The starting design is an antibody Fv modelled against a DUF6894 domain-containing protein from Methylobacterium. Its two chains close around one target loop, while the light chain also reaches the neighbouring strands.

Target sequence: MARYRFHATNGYAFVLDAVGRDVRRPERLTRRAVEVAESVMEELDDQEDWSEWSVTVHDLSGRRVLVQPFVSRAGGASQAA

Starting design: VH: QVQLQESGPGLVKPSETLSLTCTVSGFISKSDNFHWVRQAPGKGLEWLGVISYSGSTFYNTPFTSRLTISVDTSKNQFSLKLSSVTAADTAVYYCARTNVRGKMHWGQGTLVTVSS VL: EIVLTQSPDFQSVTPKEKVTITCRASQSVGKYLHWYQQKPDQSPKLLIKHATELASGIPSRFSGSGSGTDFTLTINSLEAEDAATYYCQQFDDPPVTFGQGTKLEIK

In silico complex, binder last:
Amino acid sequence: MARYRFHATNGYAFVLDAVGRDVRRPERLTRRAVEVAESVMEELDDQEDWSEWSVTVHDLSGRRVLVQPFVSRAGGASQAA
Amino acid sequence: QVQLQESGPGLVKPSETLSLTCTVSGFISKSDNFHWVRQAPGKGLEWLGVISYSGSTFYNTPFTSRLTISVDTSKNQFSLKLSSVTAADTAVYYCARTNVRGKMHWGQGTLVTVSS
Amino acid sequence: EIVLTQSPDFQSVTPKEKVTITCRASQSVGKYLHWYQQKPDQSPKLLIKHATELASGIPSRFSGSGSGTDFTLTINSLEAEDAATYYCQQFDDPPVTFGQGTKLEIK
Repeated sequence: MARYRFHATNGYAFVLDAVGRDVRRPERLTRRAVEVAESVMEELDDQEDWSEWSVTVHDLSGRRVLVQPFVSRAGGASQAA
Repeated sequence: QVQLQESGPGLVKPSETLSLTCTVSGFISKSDNFHWVRQAPGKGLEWLGVISYSGSTFYNTPFTSRLTISVDTSKNQFSLKLSSVTAADTAVYYCARTNVRGKMHWGQGTLVTVSS
Repeated sequence: EIVLTQSPDFQSVTPKEKVTITCRASQSVGKYLHWYQQKPDQSPKLLIKHATELASGIPSRFSGSGSGTDFTLTINSLEAEDAATYYCQQFDDPPVTFGQGTKLEIK
């Protein structure tokens, strides 16, 4: 089990994960990042184009271990999870 | 036209707390980020930290024990407090606003001198 | 923390020449890299966003290229008003970091 920070950004602003999240198995990081992306899309209701957005996942040493684009299987902006 | 204006004392004594306020004219949205950046005389830009509209913060590592950033959205203001200052904290302090639509706005900067 | 290293630190250049400034990130920042110009006693001014996109009102002689870890700012035909210090900035992961700066002077 390790702790990771899941920030979302489009390069202009952050949705910050100041606390971080414990993830037991590294293979679950992608699913967790997708959940974070879905939560951000729900929260920021003034955005329609998510093509520039990613969840950037970092360990506590600051190493980036995953980049998860927001683009869903449907490929659509404005699509909640 | 969006404008940011830093305000606060230009002179602070060593060991005291540097306190600045940034006033934002115009609308603040929940996607906004508010940053403090400083620049010591003749030196490069140093990012201090960010606060979101909801009050979430991230502070640059050297400042985590001394820096507090806060936001008051009802006043269109965000602030910086840097405790236990030394001469090394003498700098021009900039506030900046970024949002998810790619707007980046900087204040004019204010010089804060730390001296007895 | 993502360290950005610019090269060169300083360059004295002749008007009308092409100027190239580089920025190297200690780990990939994707496209989340910006370039700023700062003239004495002024706030930084955004030149290039997302590595390659020219910011509004910026002359077309400025361009950016690169992604991931290696980025370049180019000034195709230097003008006297371009004397300034140039910074790269990454916005991929907090803490947000800047390069150390590249000062351009006109001969």

All structures and effects described here are computed, not measured. Binder residues carry H: (heavy) or L: (light), target residues have no prefix, and numbering is sequential along each chain.

At the centre, L:Phe91 lies against Gly11 through Phe14, while H:Asn33, H:Thr98, L:His34 and L:His50 hydrogen-bond to the loop's backbone. Further out, L:Lys31 forms a salt bridge with Glu52, as does L:Asp92 with Arg64. Each mutant is built on, and compared with, the best design so far, called the incumbent.

The first mutant combines L:Glu53Asp, L:Phe91Arg and L:Asp92Pro, and is predicted to be very harmful. Arginine keeps only Tyr12 of the stretch that phenylalanine covered, and L:Asp53 gives up a marginal contact. Proline cannot pair with Arg64, although L:Asp93 takes over that bridge. Lost aromatic packing is a plausible cause, but the changes are not separated.

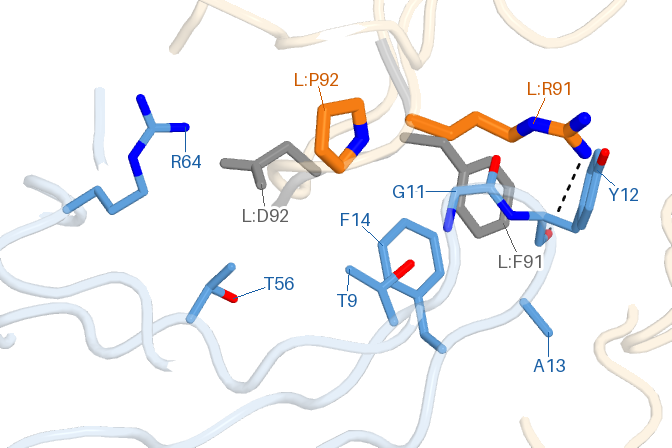
L:Phe91Arg and L:Asp92Pro near Tyr12, Phe14 and Arg64, with old side chains gray, new ones orange and target residues blue. Throughout, dashed lines are the polar contacts of just the one model drawn; some don't hold up in repeat predictions, and the text doesn't count them.

H:Asn99Phe with L:Phe91Gly comes out far behind in the prediction. Glycine has no side chain to cover the central loop, and H:Phe99, like the asparagine before it, only grazes the target. The new ring apparently does not compensate for the one removed.

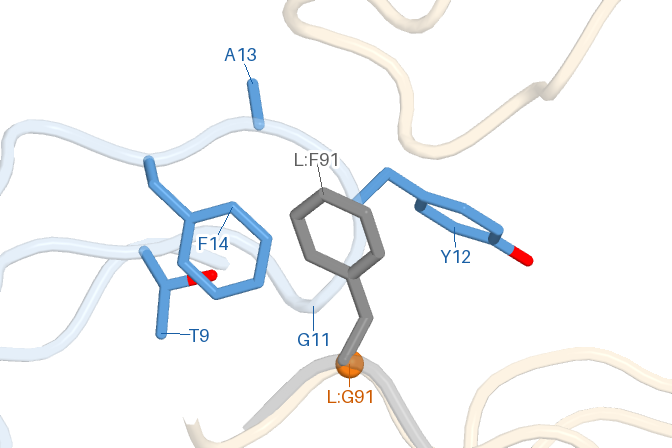
L:Phe91Gly beside Thr9 and Gly11 through Phe14.

For H:Ser31His with H:Asn33Val, the predicted effect is strongly negative. Originally H:Ser31 brushes Ala13 and Leu44, while H:Asn33 rests on Ala13 and bonds to the Phe14 backbone. Valine's side chain cannot hydrogen-bond, which may matter, but the mutant is not placed reliably enough to read its contacts.

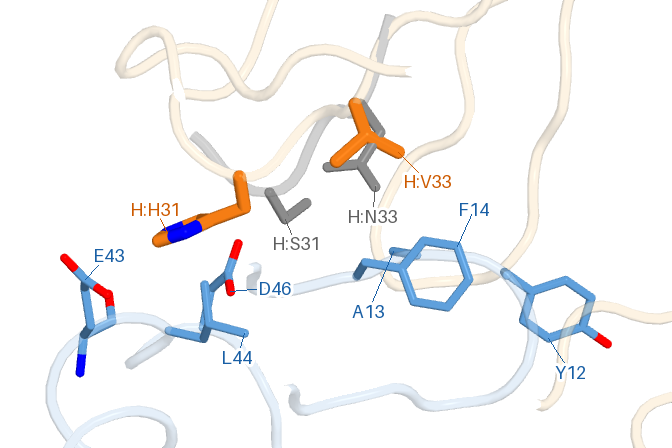
H:Asn33Val and H:Ser31His with Ala13, Phe14 and Leu44.

L:Pro94Trp underperforms badly in silico. The compact proline fits against His7 and Phe14, whereas the tryptophan mutant has no dependable modelled arrangement. The indole may be too bulky, or the binder loop may need proline's rigidity.

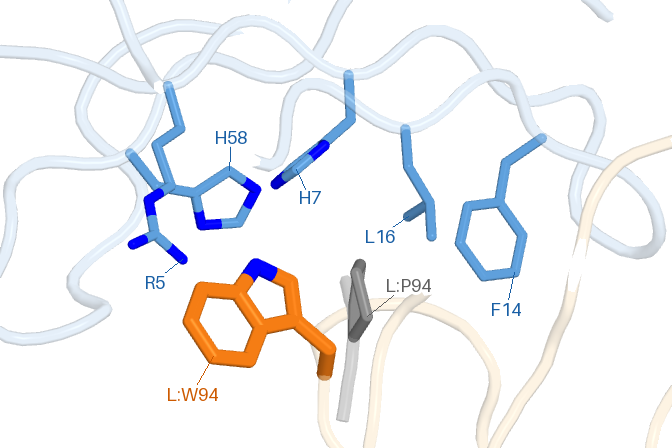
L:Pro94Trp among His7, Phe14 and His58.

With L:His34Phe, computed binding goes down. Both rings lie against Tyr12, but only histidine hydrogen-bonds to the Gly11 backbone, and some packing elsewhere also disappears. This suggests that the site needs a polar group as well as a ring.

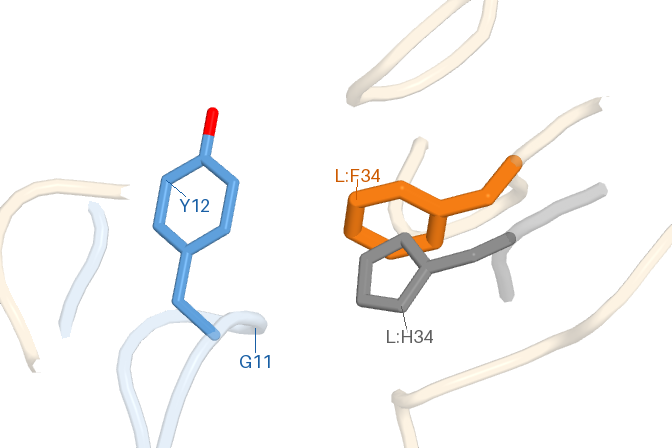
L:His34Phe next to Gly11 and Tyr12.

H:Ser52Glu with H:Met104His is predicted to be helpful, and this mutant becomes the incumbent. Where serine made no lasting contact, the longer glutamate lies along Val15 and Leu16 and bonds to the Leu16 backbone. Histidine settles against Tyr12, which methionine only skimmed. Both extend the hold on the loop, so either could account for the gain.

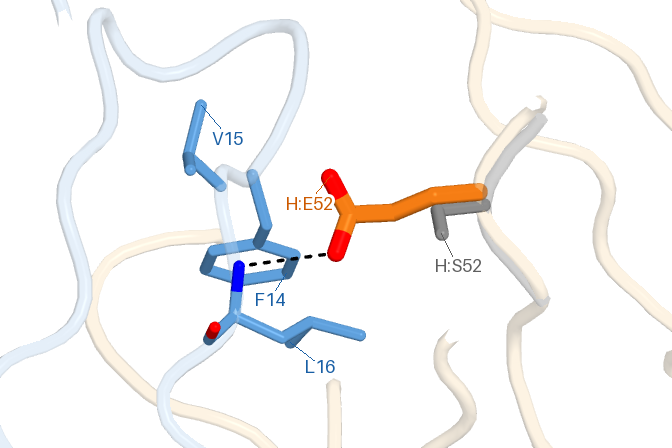
H:Ser52Glu alongside Phe14, Val15 and Leu16.

The mutant carrying H:Phe58Glu, H:His104Tyr and L:Lys31Asn comes out behind in the prediction. H:Glu58 keeps Leu16 but trades packing against His7 for a salt bridge to Arg5. H:Tyr104 leaves Tyr12, and neutral L:Asn31 drops the bridge to Glu52. The new charge pair seems insufficient to offset these losses.

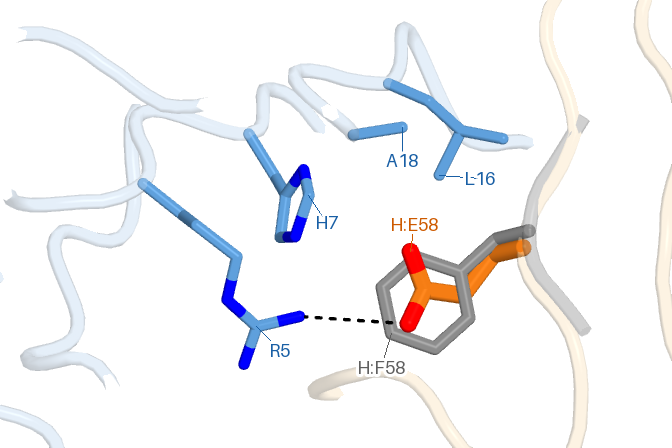
H:Phe58Glu with Arg5, His7 and Leu16.

H:Phe58Tyr alone is predicted to be harmless, leaving the design about level and the incumbent in place. Either ring contacts His7 and Leu16, so the hydroxyl appears to add little. Some light-chain hydrogen bonds lapse without evident cost.

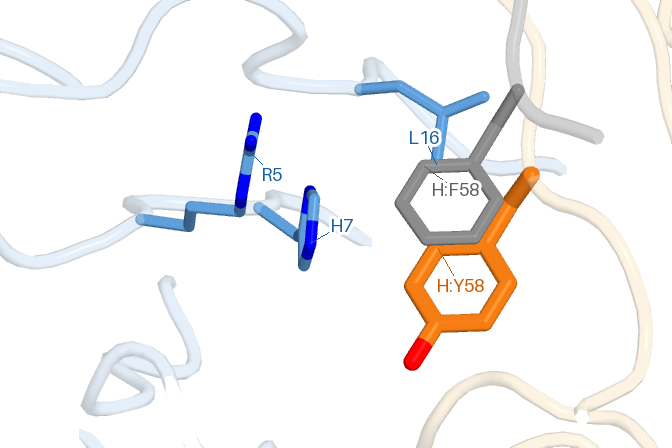
H:Phe58Tyr with Arg5, His7 and Leu16.

Combining H:Phe58Tyr with L:Gly30Ser and L:Tyr32Asn gives a mutant that outperforms the incumbent in silico, and all three changes are kept. H:Tyr58 preserves the ring's contacts, and L:Ser30 loses glycine's faint touch on Arg64. L:Asn32 retains only Gly11, surrendering tyrosine's wider packing and its bonds to Thr9, Glu52 and Ser54. However, L:Asp93 and L:Pro94 gain contacts around Thr56, His58 and Arg64, and L:Glu53 no longer sits near the like-charged Glu52. The smaller residue may let the light chain settle differently.

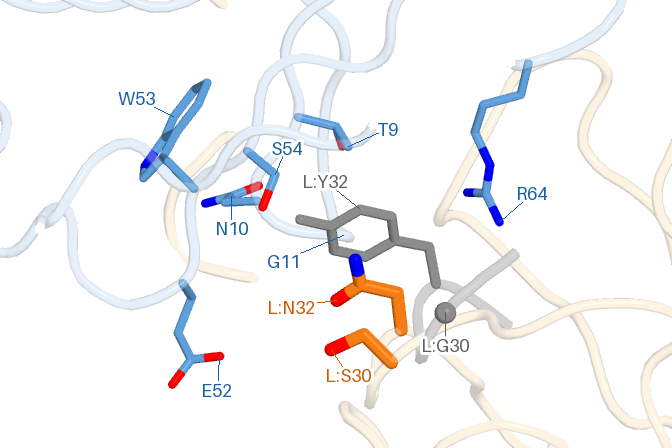
L:Tyr32Asn and L:Gly30Ser with Gly11, Glu52 and Arg64.

On adding H:Val50Tyr and H:Ser56Trp, computed binding goes down sharply. The small originals hardly reach the target, whereas tyrosine meets Phe14 and Leu16, and tryptophan meets Ala18 and Val19. Meanwhile H:Glu52 loses its packing against Leu16, and the light chain loses packing against Glu52 and Arg64. The added bulk may disturb a better existing fit.

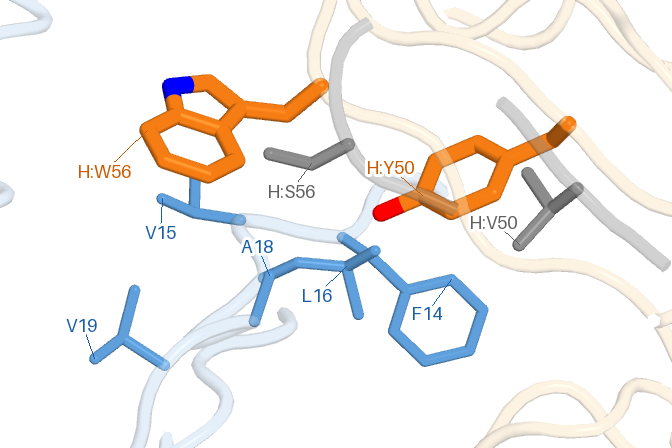
H:Val50Tyr and H:Ser56Trp near Phe14, Leu16, Ala18 and Val19.

Together, H:Asn33Gln, H:Glu52Leu and H:His104Leu have a large negative predicted effect. Glutamine preserves the bond to the Phe14 backbone. H:Leu52 still touches Leu16 but loses the backbone bond and Val15, while H:Leu104 disengages from Tyr12. Hydrophobicity alone seems a poor substitute at these sites, although no single change can be blamed.

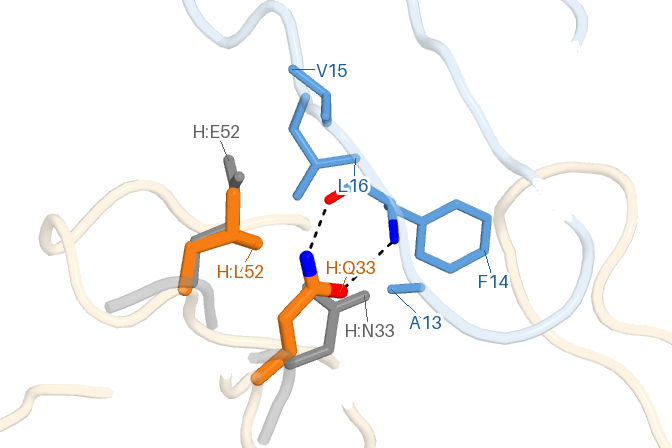
H:Asn33Gln and H:Glu52Leu along Ala13 through Leu16.

L:Ser28Val paired with L:Lys49Gly falls far behind in the prediction. Glycine removes a framework side chain that supported Tyr12. The bond from the L:Ser28 backbone to Arg64 also goes, which suggests a shift in position, since valine has the same backbone groups. Either loss could contribute.

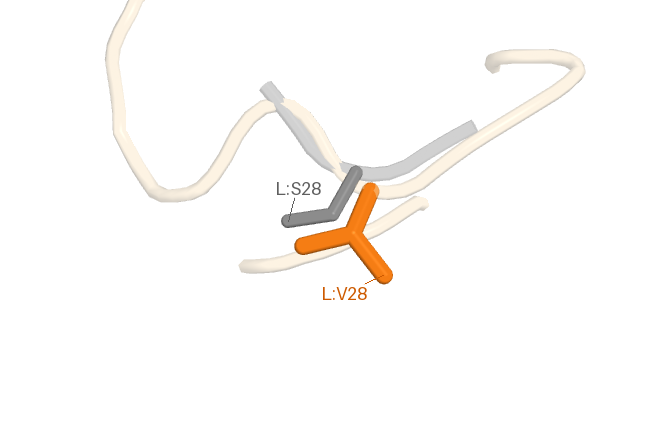
L:Ser28Val, with the old binder laid onto the new pose and no target residue close enough to draw.

H:Thr98Gln with L:Asp93Tyr is predicted to be highly harmful. The longer glutamine fails to reproduce threonine's bond to the Tyr12 backbone. Tyrosine lies against Thr56, His58 and Arg64 but lacks aspartate's bonds to the first two. Extra packing apparently does not repay the lost polar contacts.

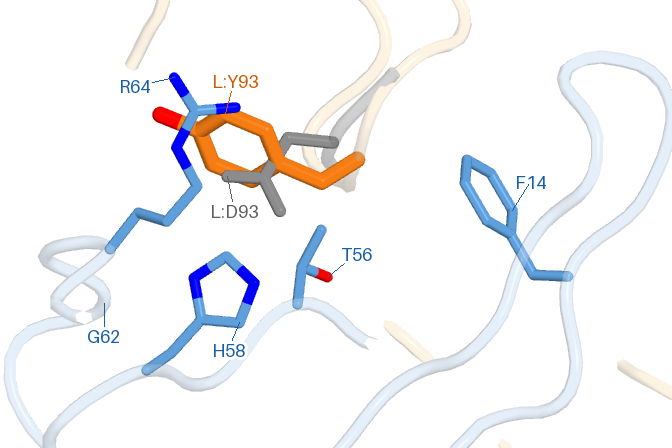
L:Asp93Tyr beside Thr56, His58 and Arg64.

The reversion L:Asn32Tyr underperforms the incumbent in silico. Tyrosine reaches beyond Gly11 to Thr9, Asn10, Glu52 and Ser54 again, but L:Glu53 returns to the vicinity of Glu52, and H:Tyr58, L:Asp93 and L:Pro94 each lose packing. This single change shows that the prediction prefers asparagine here, probably for the fit it permits elsewhere.

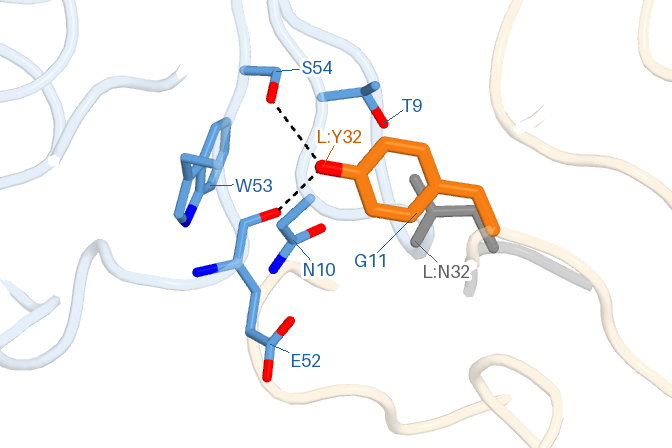
L:Asn32Tyr with Thr9, Asn10, Gly11, Glu52 and Ser54.

With L:Asp92Met, computed binding goes up, and the change is retained. Aspartate offered a salt bridge to Arg64, while the flexible, nonpolar methionine spreads over Thr56, Arg64 and Val67. Neighbouring L:Asp93 takes up the bridge, giving up its bonds to Thr56 and His58 and its packing against Arg64. The likely benefit is that more surface is covered while the arginine keeps an acidic partner.

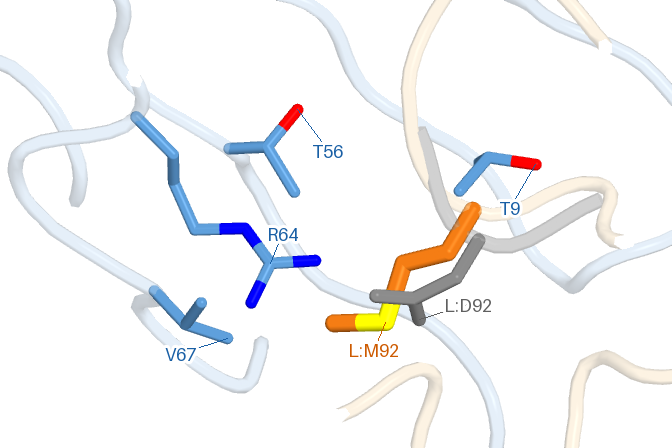
L:Asp92Met with Thr9, Thr56, Arg64 and Val67.

This mutant is the best design overall and comes out far ahead of the start in the prediction, with a confidently modelled interface. It carries H:Ser52Glu, H:Phe58Tyr, H:Met104His, L:Gly30Ser, L:Tyr32Asn and L:Asp92Met.

Final design: VH: QVQLQESGPGLVKPSETLSLTCTVSGFISKSDNFHWVRQAPGKGLEWLGVIEYSGSTYYNTPFTSRLTISVDTSKNQFSLKLSSVTAADTAVYYCARTNVRGKHHWGQGTLVTVSS VL: EIVLTQSPDFQSVTPKEKVTITCRASQSVSKNLHWYQQKPDQSPKLLIKHATELASGIPSRFSGSGSGTDFTLTINSLEAEDAATYYCQQFMDPPVTFGQGTKLEIK

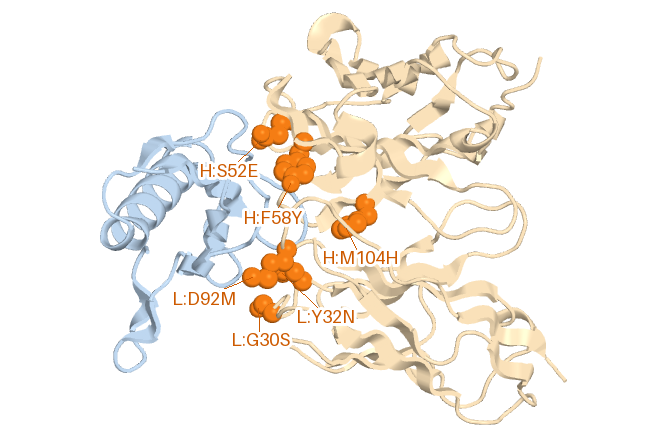
The whole final complex, with the target pale blue, the binder pale orange and side chains that differ from the start as orange spheres.

Against this target, the predictions favor a binder that holds the Asn10 to Leu16 loop through both packing and bonds to its backbone. The packing calls for an aromatic ring at L:Phe91, compact L:Pro94 and L:Val96 against Phe14, and H:His104, L:Lys49 and L:His50 around Tyr12. The bonds call for polar side chains of suitable reach, as at H:Asn33, H:Glu52, H:Thr98 and L:His34. Among these, only L:Pro94 and L:His34 are tested singly.

Around that core, the predictions favor phenylalanine or tyrosine at H:58, asparagine over tyrosine at L:32, and methionine at L:92 beside an acidic partner for Arg64. They argue against tryptophan at L:94, paired bulky rings at H:50 and H:56, and changes that sacrifice bonds to the loop's backbone. A side chain that touches more of the target can still lower predicted binding when contacts elsewhere give way.